The surface this binder covers runs from a loop carrying proline and arginine to a helical stretch rich in leucine, isoleucine and aromatic side chains, with more arginines at the edge. It belongs to a Coenzyme Q-binding protein COQ10 START domain-containing protein from Caldivirga. Nothing here has been made or tested, so structures and binding effects alike are computed predictions.

The target: MIRLTIEMNANAPPEAIWRIISNVQNMPRYWYLHRDVKVLEKAGSYLRVLINLALPRPFSKEEALVRVSGQELMVMFNFIKGPLKGKHIIKVNNGNVVSTWSVNASLPLLIFKPWIIQRLRDATVNALARLINDAVNLSYLEYQP

The starting binder, with 81 residues and three helices: SEEEIERLEDELQEEFKELGIELREAIGSDSDEEVERLLERIEEIEANDDDDSPISRILRQIEKIIRKLDELDRLYDEQQQ

Predicted complex (target, then binder):
Amino acid sequence: MIRLTIEMNANAPPEAIWRIISNVQNMPRYWYLHRDVKVLEKAGSYLRVLINLALPRPFSKEEALVRVSGQELMVMFNFIKGPLKGKHIIKVNNGNVVSTWSVNASLPLLIFKPWIIQRLRDATVNALARLINDAVNLSYLEYQP
Amino acid sequence: SEEEIERLEDELQEEFKELGIELREAIGSDSDEEVERLLERIEEIEANDDDDSPISRILRQIEKIIRKLDELDRLYDEQQQ
């Protein structure tokens, strides 16, 4: 099990951060690991998405059920079909953004577990930085009298 | 470029397949658990380019794949910008 939690402080309102993370189809702007995210259908309280991962075939496609909770200010990817199994949770806590990965990799990708951990870490640090930058810019536009 | 990405993806796909074959031959098993145990042992052994043992070949193949994954990751990032 790969477990990775990264938290960053943002000087931005929680609603600006929420607006960004709740736009699931735009996740590739932040996580370059997701080259593309396509909503396939709405399945009850979840979106079913197809993700084109930044990995070679046959590890390039991942299906997820995504729960978007405005009450919790949380987006949860449940990876159900593809090279990764488990969860990626992105949550807003009082202007902080918290990203938590809890995933296993399939064989033979599991052979490269240290490489995967480092790539997830780098991708997440960069994604949170890009996300926070956008949230700060949005807050300036929305706070103008 | 997209052509460079596709070529590297194709190369990696074949190298992952070859690694799987070499692991099964070295272990004599299809068990994922035995593969994981072998990998834990291997991390304590450094590859020797002059050594043609099954373990040394696997380590060299893993290093080759890692280099190509790093290059592919760079190309994907450039495409995303």

Each round mutates the working design, meaning the best binder so far, and is compared with it.

## Round 1: Positions 9 and 69

Carrying Glu9 to Arg and Leu69 to Ile, the binder is predicted to bind far worse, and both mutations are dropped. No reliable pose emerges to explain why. Originally, Glu9 forms a salt bridge with the target's Arg35, while Leu69 rests against its Pro56 and Trp115. Charge repulsion or a poorly fitting branched isoleucine could be responsible.

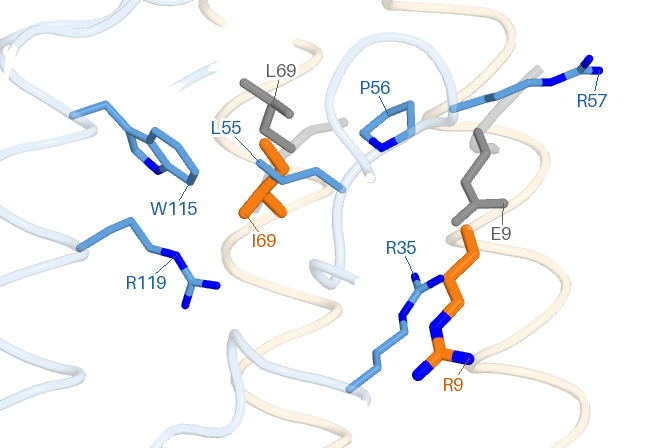
Glu9 to Arg and Leu69 to Ile near the target's Arg35, Pro56 and Trp115, with old side chains gray, new ones orange and target residues blue. Each close-up shows one of several predicted models, with close polar atoms joined by dashes; some don't hold up in repeat predictions, and the text doesn't count them.

## Round 2: Positions 76 and 81

So, Tyr76 to Glu with Gln81 to Thr versus the working design: the variant is predicted to bind more weakly and is set aside. Glu76 trades the ring's packing against the target's Arg35 and Ala54 for salt bridges to Arg35 and Arg119, while position 81 loses only a glancing contact. Elsewhere, the binder's Glu9 and Leu72 leave the target's Pro56. Exposed charge pairs may be poor compensation for lost packing.

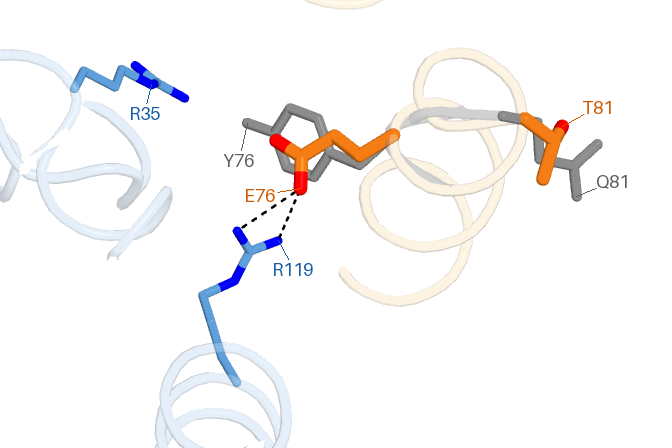
Tyr76 to Glu and Gln81 to Thr with the target's Arg35 and Arg119, the old binder overlaid on the new pose.

## Round 3: Positions 13 and 23

The way I see it, Gln13 to Glu with Leu23 to Ile is a predicted gain for binding, and both carry forward. Glu13 lies against the target's Arg57 as glutamine did, but adds a salt bridge. Ile23 keeps leucine's contact with the target's Ile111. The charge pair is the likelier explanation, though neither mutation is tried alone.

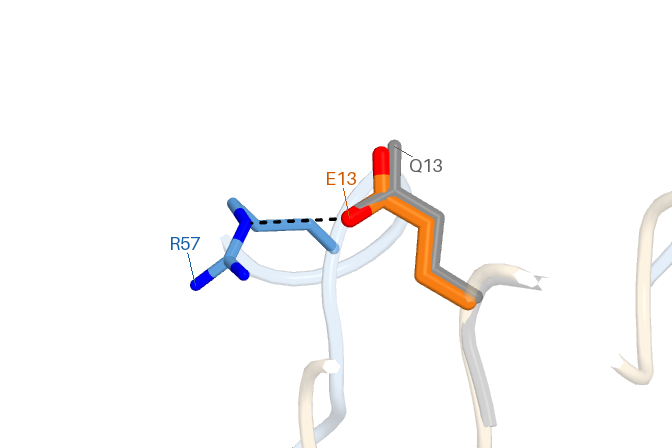
Gln13 to Glu beside the target's Arg57.

## Round 4: Positions 20, 62 and 73

As for Gly20 to Leu, Ile62 to Tyr and Asp73 to Ala, the modelled binder holds the target more tightly, and all three stay. Leu20 reaches the target's Pro108 and Ile111, where glycine offered no side chain, and Tyr62 still covers Ile111 and Phe112. Ala73 gives up the salt bridge to the target's Arg119, but the binder's Asp77 takes it over. Extra hydrophobic burial plausibly helps, although the credit cannot be divided.

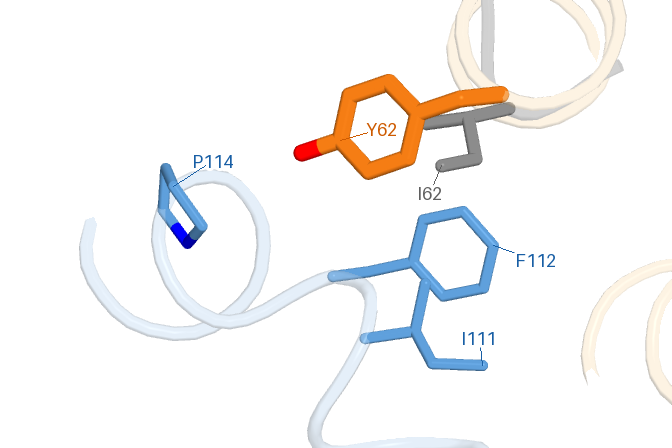
Ile62 to Tyr beside the target's Ile111, Phe112 and Pro114.

## Round 5: Positions 9, 43 and 81

The binder with Glu9 to Asp, Glu43 to Asp and Gln81 to His is predicted to underperform the working design, which stands. Glu9 by now pairs with the target's Arg57. The shorter Asp9 keeps that bridge and adds a backbone hydrogen bond, but leaves Pro56. Position 43 stays clear of the target, His81 only grazes its Tyr32, and the binder's Tyr76 loses a hydrogen bond to the target's Leu55 backbone. No single cause stands out.

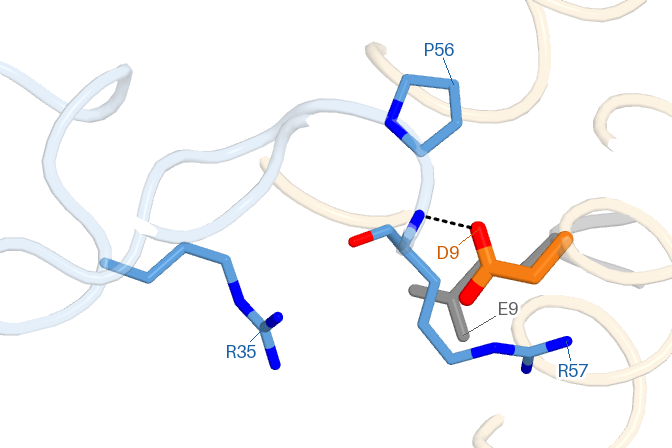
Glu9 to Asp near the target's Arg35, Pro56 and Arg57.

## Round 6: Positions 12, 70 and 76

In the computed complex, Leu12 to Tyr, Asp70 to Ala and Tyr76 to Arg together reduce affinity sharply, and none is kept. The variant cannot be placed with confidence. These mutations disturb Leu12's fit against the target's Pro56, remove Asp70's hydrogen bond to its Trp115, and put a positive charge near its Arg35. Any of them could matter.

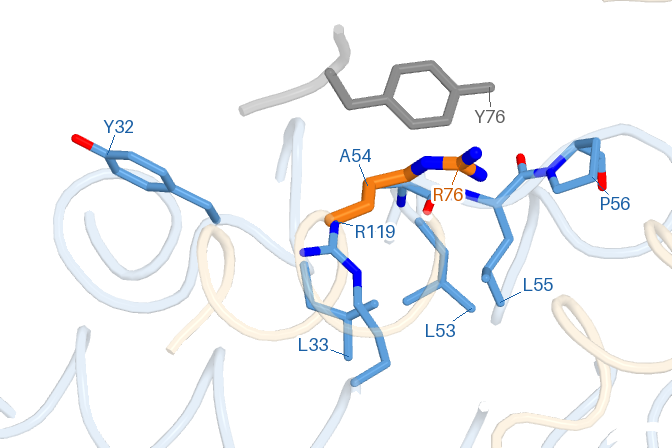
Tyr76 to Arg overlaid on the earlier pose, near the target's Ala54, Leu55 and Arg119.

## Round 7: Position 9

Carrying Glu9 to Pro alone, the binder is severely impaired in predicted binding, so Glu9 stays. There is no dependable pose to inspect. Proline cannot reproduce the salt bridge to the target's Arg57, and it lacks the backbone NH that a helix needs, so it may also distort the binder's first helix.

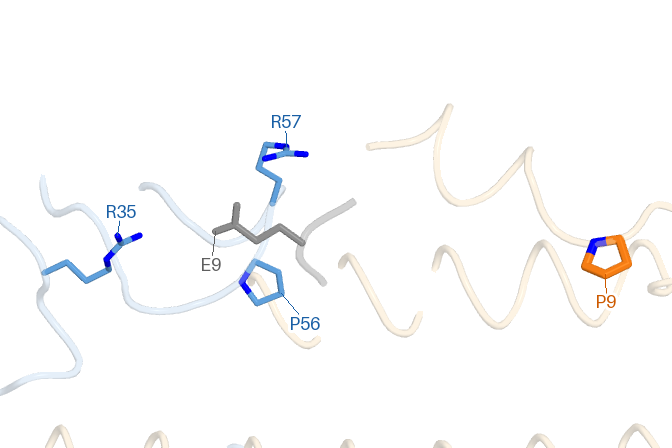
Glu9 to Pro overlaid on the earlier pose, near the target's Arg35, Pro56 and Arg57.

## Round 8: Position 39

So, Leu39 to Ala versus the working design: the variant is expected to bind tighter and takes its place. Alanine still touches the target's Ile111. Along the same helix, the binder's Val35 now reaches Ile111 too, and Glu43 meets the target's Pro114. My inference is that the smaller side chain lets the second helix settle closer.

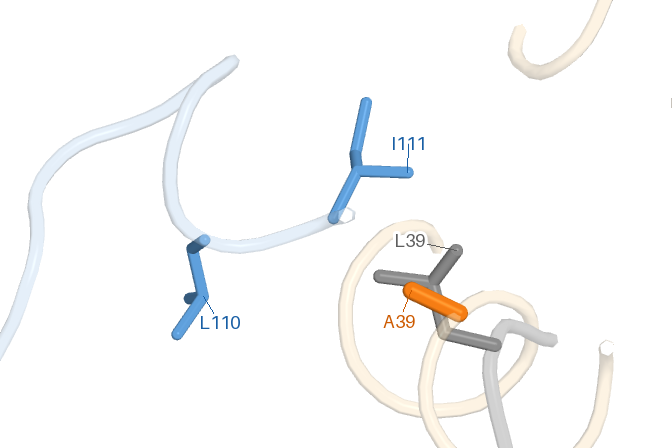
Leu39 to Ala beside the target's Leu110 and Ile111.

## Round 9: Positions 16 and 43

I read Phe16 to Met with Glu43 to His as roughly a non-event for predicted binding, and the working design stays. Met16 keeps the ring's contacts with the target's Phe59, Pro108 and Phe112, losing Pro56, while His43 only brushes Pro114. A flexible hydrophobic chain seems able to stand in for the ring.

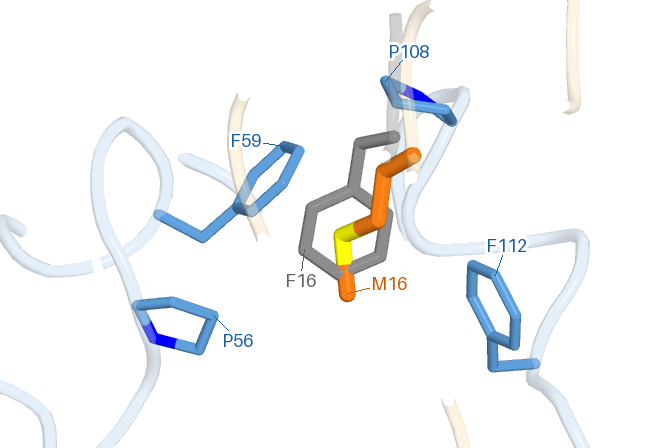
Phe16 to Met among the target's Pro56, Phe59, Pro108 and Phe112.

## Round 10: Positions 16 and 76

With Phe16 to Trp and Tyr76 to Glu, the binder is predicted to hold on far more loosely, and the pair is discarded. Trp16 actually adds contact with the target's Leu109 and a hydrogen bond to its Pro108 backbone. Glu76 bridges to the target's Arg35 but loses Leu55, and the binder's Gln79 no longer bonds to Arg35. Round 2 makes the tyrosine's removal a suspect, though tryptophan may also be too bulky.

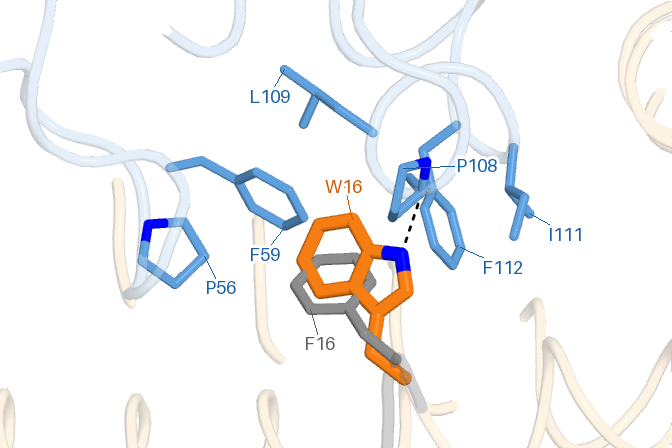
Phe16 to Trp among the target's Phe59, Pro108, Leu109 and Phe112.

## Round 11: Positions 24, 35 and 73

The binder with Arg24 to Lys, Val35 to Glu and Ala73 to Asn falls short of the working design in predicted binding and goes no further. Position 24 loses a marginal contact, and Asn73 gains a hydrogen bond to the target's Arg119. Glu35, however, abandons valine's contacts with the target's Leu107 and Ile111. A charge probably suits that greasy patch poorly.

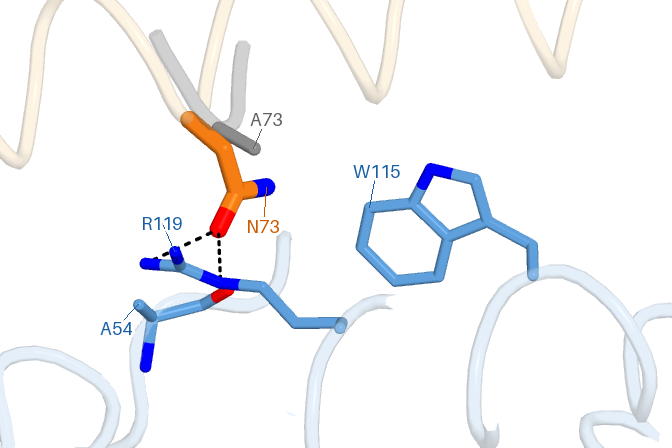
Ala73 to Asn near the target's Ala54, Trp115 and Arg119.

## Round 12: Positions 16, 35 and 80

For the modelled complex, Phe16 to Met, Val35 to Ile and Gln80 to Met together enhance affinity, and all three join the working design. Met16 sits as it did in round 9, and Ile35 keeps the target's Leu107 but not Ile111. Met80 exchanges a backbone hydrogen bond for packing across the target's Pro28, Tyr32 and Arg35. That broader contact may explain the gain, which comes despite the binder's Glu13 losing its salt bridge.

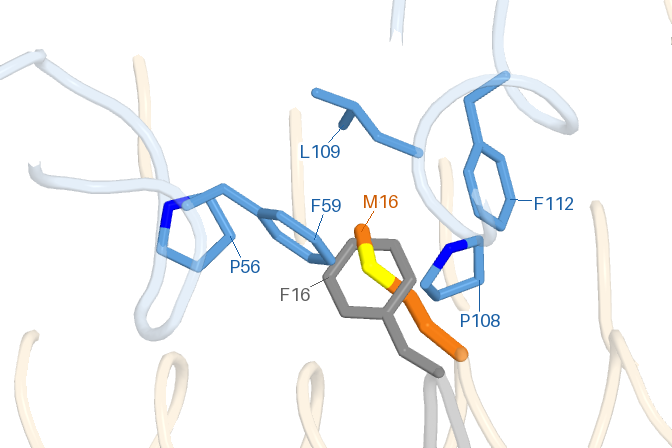
Phe16 to Met with the target's Phe59, Pro108 and Phe112.

## Round 13: Positions 9 and 70

Carrying Glu9 to Asn and Asp70 to Asn, the binder is about unchanged in predicted binding, so neither is adopted. Asn9 swaps the salt bridge to the target's Arg57 for a backbone hydrogen bond, and the binder's Glu6 picks up the bridge. Asn70 still bonds to the target's Trp115. Position 9 apparently can do without its charge when a neighbor supplies one.

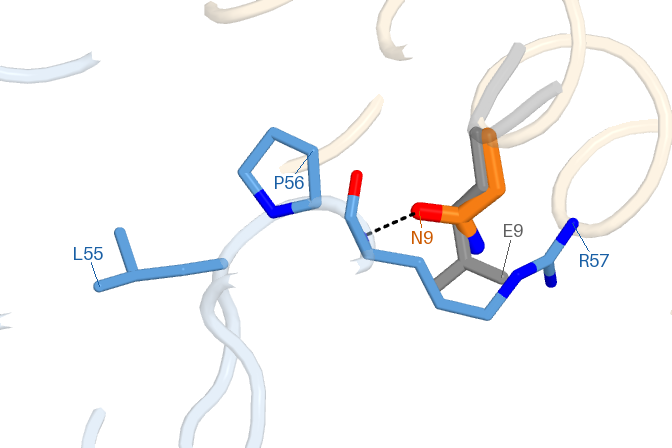
Glu9 to Asn beside the target's Leu55, Pro56 and Arg57.

## Round 14: Positions 17, 26 and 66

So, Lys17 to Pro, Ala26 to Gln and Ile66 to Tyr versus the working design: predicted binding is about the same, and nothing carries forward. Pro17 sits more firmly against the target's Pro108, position 26 stays off the interface, and Tyr66 keeps the target's Trp115 but loses Phe112. Gains and losses may cancel. The contacts don't explain why proline is tolerated at this point in the helix.

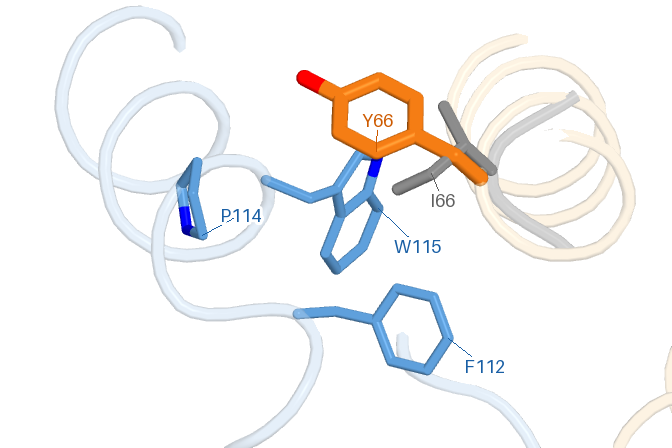
Ile66 to Tyr near the target's Phe112, Pro114 and Trp115.

## Round 15: Position 70

To my eye, Asp70 to Asn alone makes little difference to predicted binding, and Asp70 remains. Both side chains hydrogen-bond to the target's Trp115. Its indole NH can donate to either a carboxylate or an amide oxygen, which suggests the charge is dispensable.

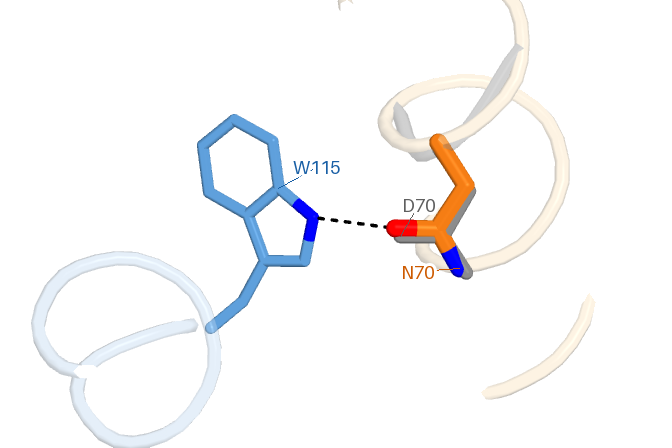
Asp70 to Asn beside the target's Trp115.

## Round 16: Position 36

As for Glu36 to Met, the binder is expected to grip more loosely, so Glu36 is retained. Methionine keeps contact with the target's Leu110 and adds Ile111, but forfeits a salt bridge to Lys113 and a hydrogen bond to the Met1 backbone. The binder's Glu40 loses its bridge to Lys113 as well. At this edge, polar pairing seems worth more than added hydrophobic contact.

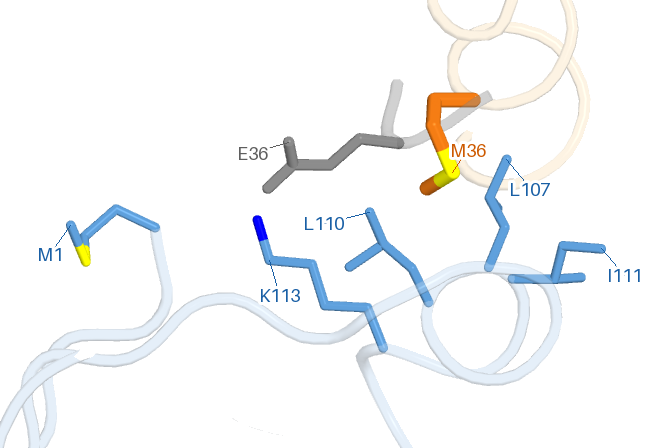
Glu36 to Met near the target's Met1, Leu110, Ile111 and Lys113.

## Round 17: Positions 36, 72 and 76

The binder with Glu36 to Asp, Leu72 to Gln and Tyr76 to His is predicted to trail the working design badly and is rejected. With no trustworthy pose, the cause is open. Asp36 may be too short to reach the target's Lys113, Gln72 makes a hydrophobic partner of its Pro56 polar, and His76 may miss tyrosine's hydrogen bond to its Leu55 backbone.

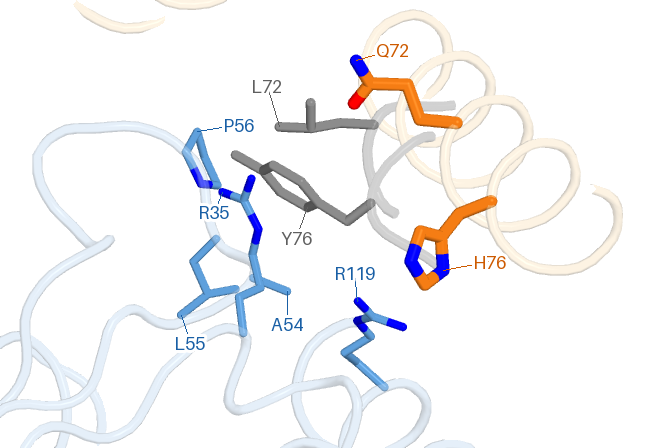
Tyr76 to His and Leu72 to Gln overlaid on the earlier pose, near the target's Arg35, Leu55 and Pro56.

## What this target wants

The best design is the one from round 12, with a confidently modelled interface and far better predicted binding than the start. It carries Glu13, Met16, Leu20, Ile23, Ile35, Ala39, Tyr62, Ala73 and Met80.

Its sequence: SEEEIERLEDELEEEMKELLIEIREAIGSDSDEEIERLAERIEEIEANDDDDSPISRILRQYEKIIRKLDELARLYDEQMQ

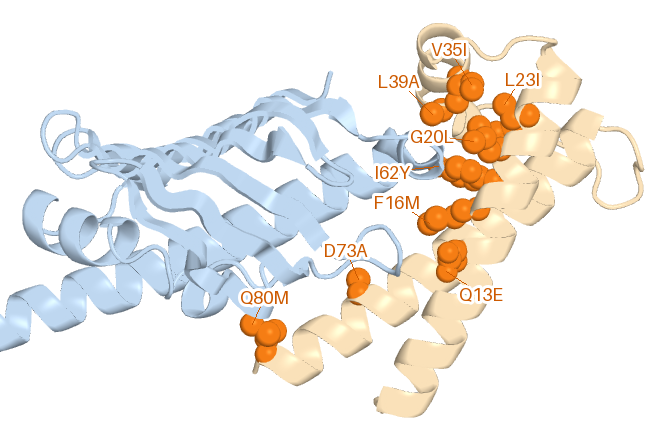
The final complex, with the target pale blue, the binder pale orange and side chains that differ from the start as orange spheres.

The predictions favor hydrophobic cover for the target's Leu107, Pro108, Ile111 and Phe112, supplied by binder positions 16, 20, 23, 35 and 62, with a small side chain at 39. The binder's Leu12, Leu69 and Leu72 surround the target's Pro56, and Met80 covers its Pro28 and Tyr32. Tyr76 combines packing with a backbone hydrogen bond, and every variant replacing it fares worse, though always alongside other mutations.

Around the rim, they favor acidic partners for the target's Arg57, Lys113 and Arg119, particularly glutamate at binder position 36, and a hydrogen-bond acceptor at 70 for the target's Trp115. They argue against proline at binder position 9 and, less directly, against arginine there, a charge at 35, or trading the packing at 76 for salt bridges.